The starting design is a nanobody modelled against a putative bacterial ribosomal-protein-serine acetyltransferase. Its CDR3 loop reaches across a target helix to the neighboring strands, with CDR2 and framework residues alongside.

Target: MDDFLDEDLSEFSLQEVEGESVVLRPLGEADVQPLFALIEESREFLSEHLPWPAEECRSPEDVSAKIDAWDMQAQMSNGACWGIFEKGANADLKIAGCIMLGWVQWKNRSATVSYWLGQKFCGRGLATEALLLVAGESFAMGLNRLELTSSVNNPKSAAVARRAGFQEEGICREYECLHGHFEDHIRFSLLAKDFC

Starting design: QLQLVESGGGLVQPGGSLRLSCAASGFTLSDYDSAWVRQPHGKGLEYIATINYVDGRIWYSDSVKGRFTISRDNAKNTLYLQMNSLKPEDTAMYYCAKTKFDRVNLNPVLYKGQGTQVTVSS

Numbering is sequential along each chain, not by an antibody scheme. All structures and binding outcomes here are computational estimates, and none has been measured. Each mutant is built on the template, the best design so far.

## Positions 55 and 106

Q: Binder Asp55 grazes the target, while Leu106 packs against target Trp70 and strand residues including Met100, Gly102 and Thr112. What do D55F and L106A do?

A: Predicted binding is greatly reduced, and no reliable pose emerges. Alanine may leave the strand surface uncovered, although Phe55 could share the blame.

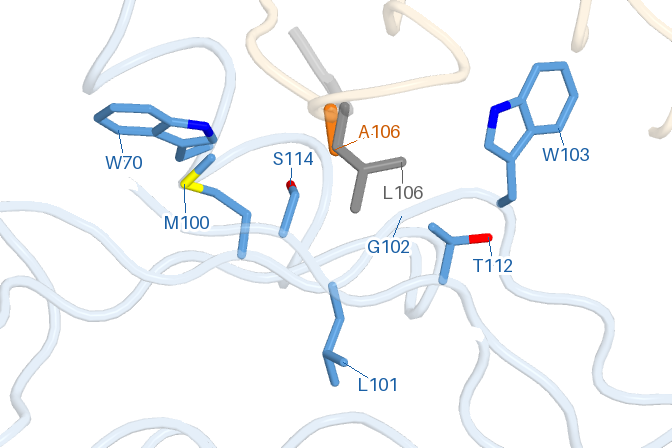
L106A, with the old side chain gray, the new one orange, and target residues including Trp70, Met100 and Thr112 blue. Only one of the repeated predictions is pictured each time, with dashes for its possible hydrogen bonds; the text follows the consensus of the predictions, so the two can differ.

## Positions 106 and 108

Q: Binder Leu106 covers the strands, and Pro108 rests on target Ala69 and Trp70. How do L106I and P108W fare?

A: Predicted binding is essentially unchanged. Ile106 covers less of the strands, Trp108 reaches target Gln73, and several CDR2 contacts disappear. Gains and losses may cancel.

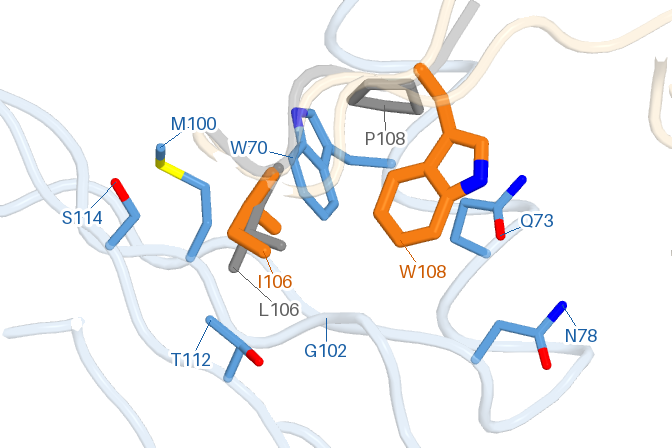
L106I and P108W beside target Trp70, Gln73 and Met100.

## Positions 54 and 107

Q: Binder Val54 touches target Trp103 and Gln105, while Asn107 touches target Trp52 and hydrogen-bonds to Glu56 and Lys66. What about V54I with N107F?

A: The mutant ranks about level. Ile54 keeps the same partners, and Phe107 lies against asparagine's former neighbors plus target Cys57, so packing may compensate for lost hydrogen bonds.

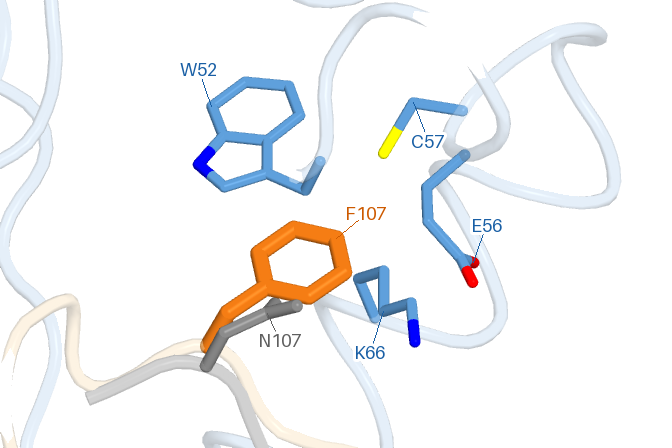
N107F with target Trp52, Glu56, Cys57 and Lys66.

## Positions 54 and 57

Q: Binder Arg57 hydrogen-bonds to the backbone of target Met76 and Ser77, and Val54 meets target Trp103 and Gln105. What follows V54Y and R57S?

A: Predicted affinity stays about the same. Tyr54 retains only Gln105 and Ser57 has no stable contact, suggesting that this edge contributes little.

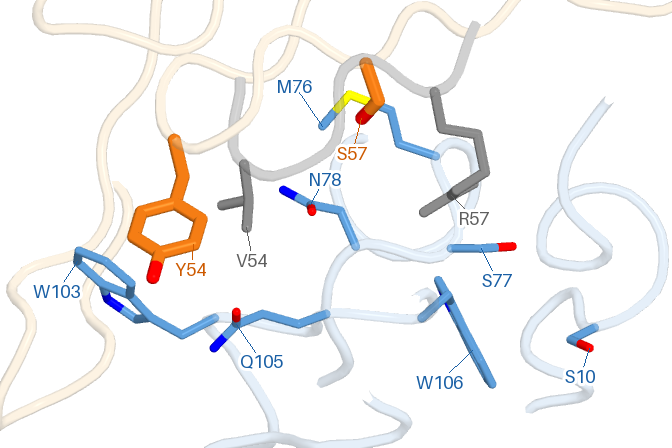
V54Y and R57S near target Met76, Ser77 and Gln105.

## Positions 33 and 53

Q: Binder Asp33 hydrogen-bonds to target Asn78, and Tyr53 leans on target Trp103. What do D33S and Y53F bring?

A: The ranking hardly moves. Ser33 touches target Met76 and Phe53 keeps the ring contact, so neither the old hydrogen bond nor the tyrosine hydroxyl seems essential.

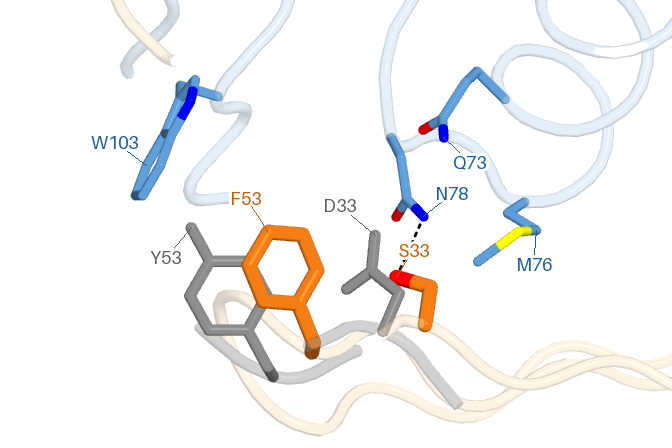
D33S and Y53F with target Met76, Asn78 and Trp103.

## Positions 102 and 104

Q: Binder Asp102 brushes target Pro51 and Trp103, while Val104 sits against target Tyr175 and Glu176. How do D102V and V104M compare?

A: The pair is computed to be strongly unfavorable, with no dependable pose. Methionine might crowd the loop, but its effect is not isolated.

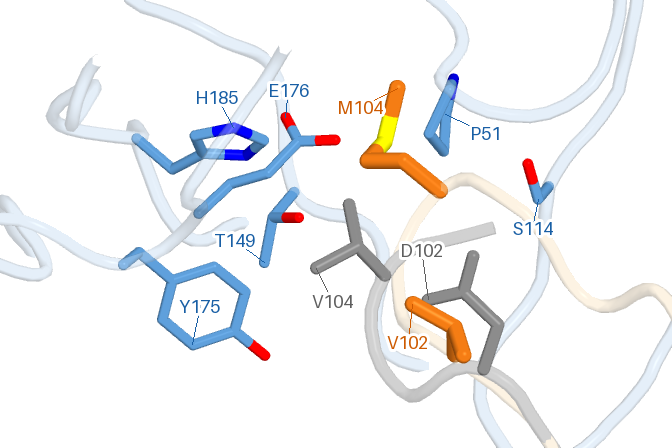
D102V and V104M near target Pro51, Tyr175 and Glu176.

## Positions 103 and 108

Q: Binder Arg103 lies on target Trp103, and Pro108 on target Ala69 and Trp70. What happens with R103F and P108F?

A: This mutant ranks far lower and cannot be placed confidently. Position 108 accepted tryptophan earlier, so suspicion falls tentatively on losing arginine, or on the combination.

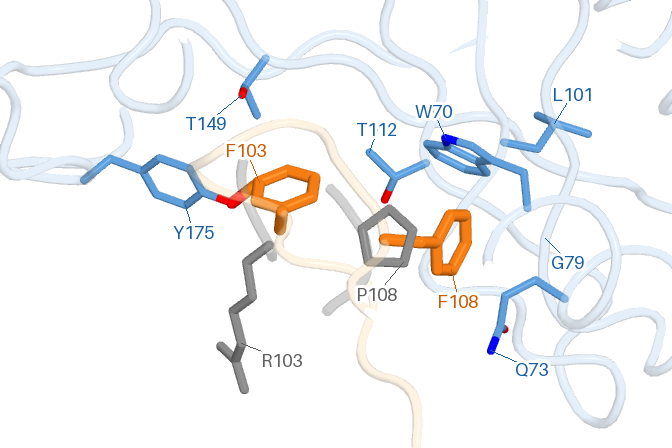
R103F and P108F near target Trp70, Gln73 and Tyr175.

## Position 54

Q: Binder Val54 contacts target Trp103 and Gln105. What does V54I do alone?

A: Predicted binding is effectively unchanged, although Ile54 holds no steady contact. The position appears tolerant, and the starting design remains the template.

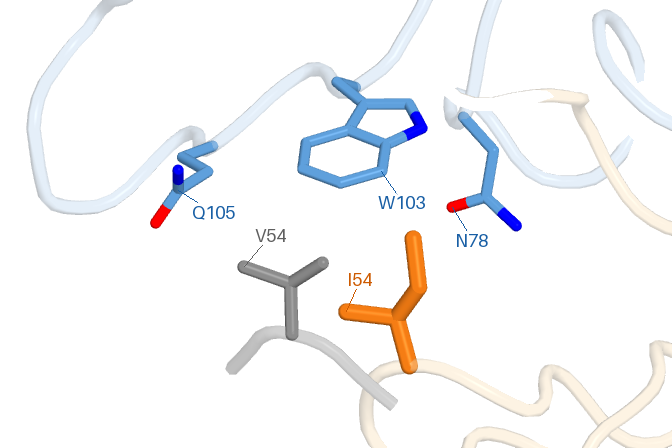
V54I with target Asn78, Trp103 and Gln105.

## Positions 104 and 109

Q: Binder Val104 meets target Tyr175 and Glu176, whereas Val109 has no regular partner. What comes of V104G and V109S?

A: Predicted binding is improved, and this becomes the template. The pose shifts: Gly104 forms a backbone-to-backbone hydrogen bond with target Trp103, and Ser109 skims target Ala69. The backbones of binder Leu45 and Tyr47 bond to target Gln75, while several CDR2 contacts go. Glycine's small size and flexibility may let the main chain approach, though Ser109 could contribute.

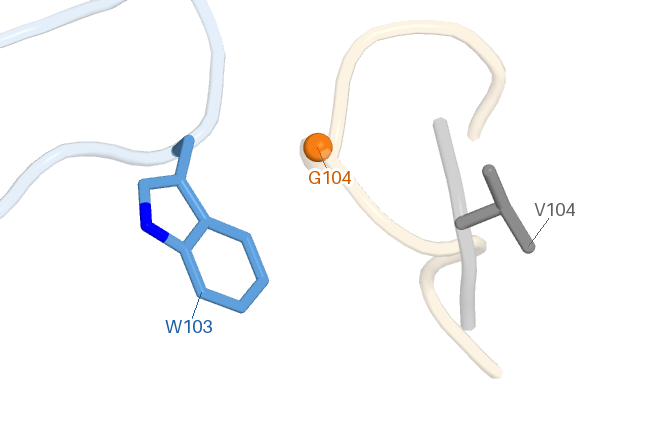
V104G beside target Trp103, with the old binder laid onto the new pose.

## Positions 104 and 105

Q: Binder Gly104 and Asn105 use their backbones to bond to target Trp103 and Gln73, respectively. What about G104K with N105D?

A: Predicted affinity is lower. In a shifted pose, Lys104 forms a salt bridge with target Glu176 and Asp105 touches target Pro51. These apparently fail to repay the lost bonds to target Trp103, Gln73 and Gln75.

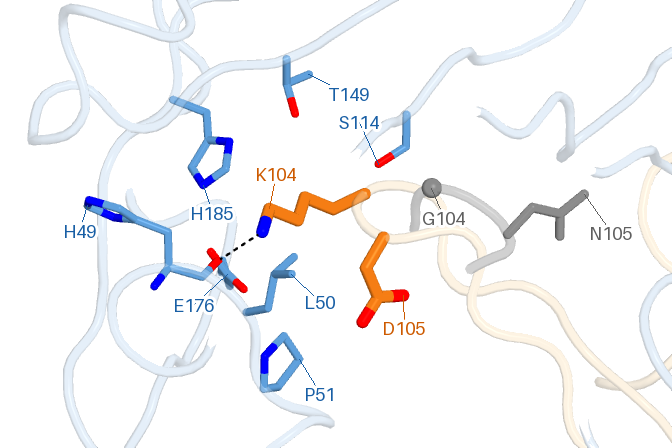
G104K and N105D near target Pro51, Glu176 and His185, with the old binder laid onto the new pose.

## Position 102

Q: Binder Asp102 now has no lasting target contact. Does D102T matter?

A: The substitution is computed to be favorable and is carried forward. Thr102 also lacks a steady partner, but binder Tyr47 gains hydrogen bonds to target Asp71 and the Asp68 backbone. Local contacts do not explain the gain; removing a negative charge near an acidic surface may help.

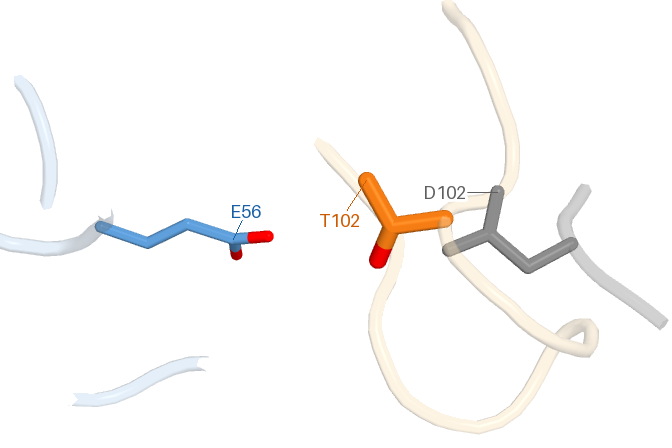
D102T with target Glu56.

## Positions 57 and 105

Q: Binder Arg57 now forms a salt bridge with target Asp2, and the Asn105 backbone bonds to target Gln73. How do R57K and N105H fare?

A: Predicted binding is sharply reduced. Lys57 loses the bridge, His105 bonds to target Glu176, and the shifted pose gives up framework bonds to target Gln75 and Asp71. As with Asp105, the new residue meets target Pro51, perhaps drawing the loop out of position.

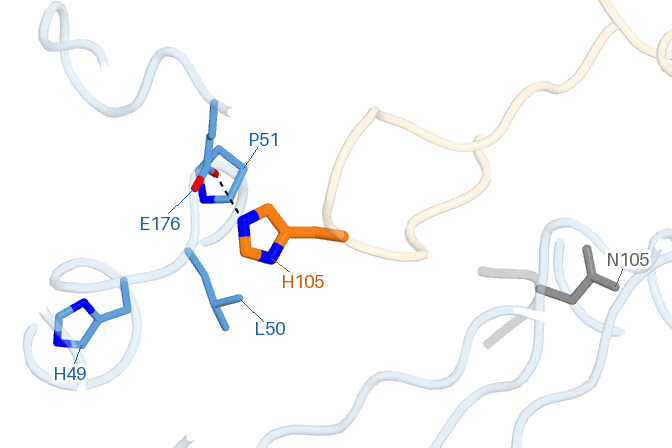
N105H near target Leu50, Pro51 and Glu176, with the old binder laid onto the new pose.

## Positions 57 and 110

Q: Binder Arg57 pairs with target Asp2, while Leu110 packs against target Asp68, Ala69 and Met72 and shares a backbone bond with Ala65. What follows R57S and L110V?

A: The mutant ranks much lower. The pose moves, Ser57 has no stable partner, and Val110 keeps only Ala69. Since R57S was tolerated earlier, valine's shorter reach along the helix is the likelier cause.

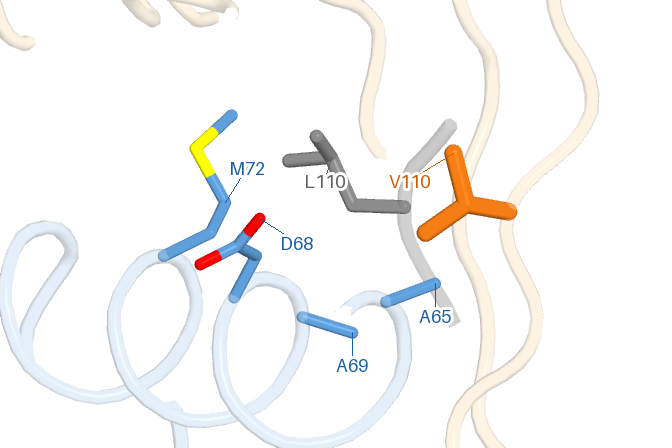
L110V with target Ala65, Asp68, Ala69 and Met72.

## Position 106

Q: Binder Leu106 covers target Met100 through Trp103, plus Thr112 and Ser114. What does L106I do alone?

A: Predicted affinity is far lower. Ile106 gains a backbone bond to target Trp70 but packs only against Met100 and Gly102. Branching nearer the backbone probably fits less well here; earlier, Trp108 or the different pose may have masked that cost.

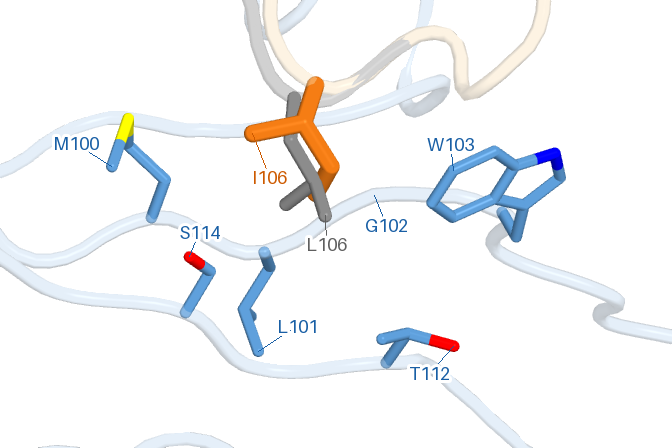
L106I with target Met100, Gly102, Trp103 and Thr112.

## Position 111

Q: Binder Tyr111 hydrogen-bonds to target Asp62 and touches Ala65. What is the effect of Y111H?

A: It is computed to be highly unfavorable. His111 keeps neither contact, and binder Leu110 loses its backbone bond to Ala65. Histidine may be too short to stand in for tyrosine.

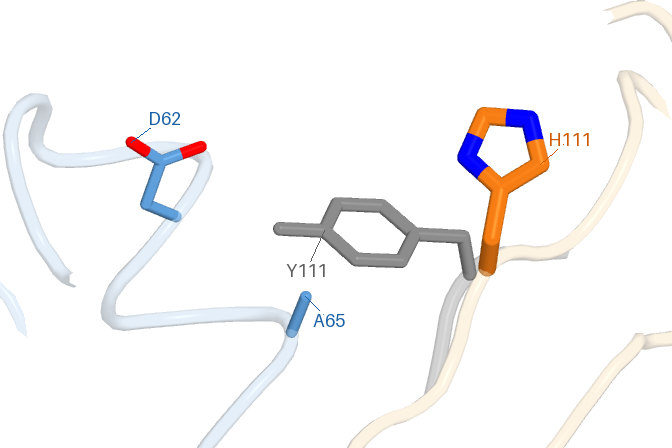
Y111H beside target Asp62 and Ala65.

## Positions 52 and 57

Q: Binder Asn52 has no steady partner, and Arg57 pairs with target Asp2. What do N52D and R57N bring?

A: The mutant ranks higher and becomes the template. Neither new residue holds a target contact. Elsewhere, binder Leu45 and Tyr47 gain packing on target Met72 and Met76, and the Phe101 backbone bonds to target Asn78, while Tyr47 releases target Asp68 and Asp71. The benefit seems indirect and cannot be assigned to either substitution.

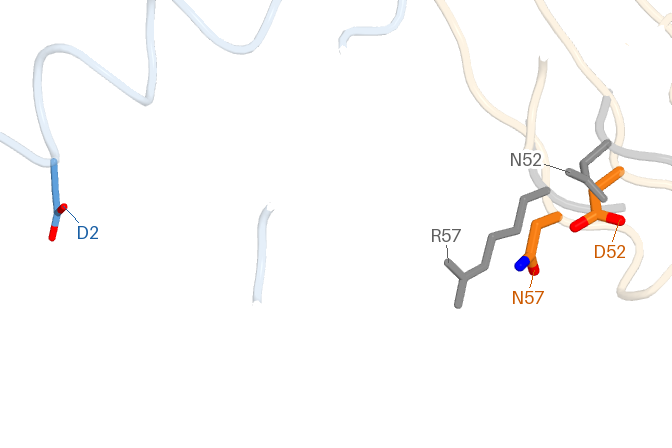
N52D and R57N with target Asp2.

## What the predictions favor

The best design carries N52D, R57N, D102T, V104G and V109S. It ranks far higher than the start, with a confidently predicted interface.

Final design: QLQLVESGGGLVQPGGSLRLSCAASGFTLSDYDSAWVRQPHGKGLEYIATIDYVDGNIWYSDSVKGRFTISRDNAKNTLYLQMNSLKPEDTAMYYCAKTKFTRGNLNPSLYKGQGTQVTVSS

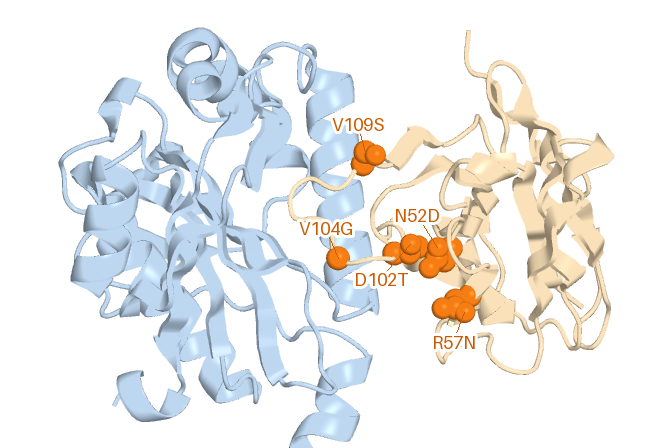
The final complex, with the target pale blue, the binder pale orange and the substituted side chains as orange spheres.

The predictions favor an interface carried by CDR3, with leucine at 106 on the target strands and glycine at 104, introduced alongside Ser109, pairing with the backbone of target Trp103. Threonine is preferred to aspartate at 102. Binder Asn107 bonds to target Glu56 and Lys66, though phenylalanine appears tolerated there. The largely hydrophobic binder residues Leu45, Tyr47, Trp59, Phe101, Pro108 and Leu110 cover the target helix, while positions 54 and 57 seem to need no particular side-chain contact.

The predictions argue against isoleucine at 106 in the later pose and histidine at 111. Less certainly, because the substitutions came in pairs, they disfavor alanine at 106, long side chains at 104, valine at 110, and replacing Arg103 or Asn105.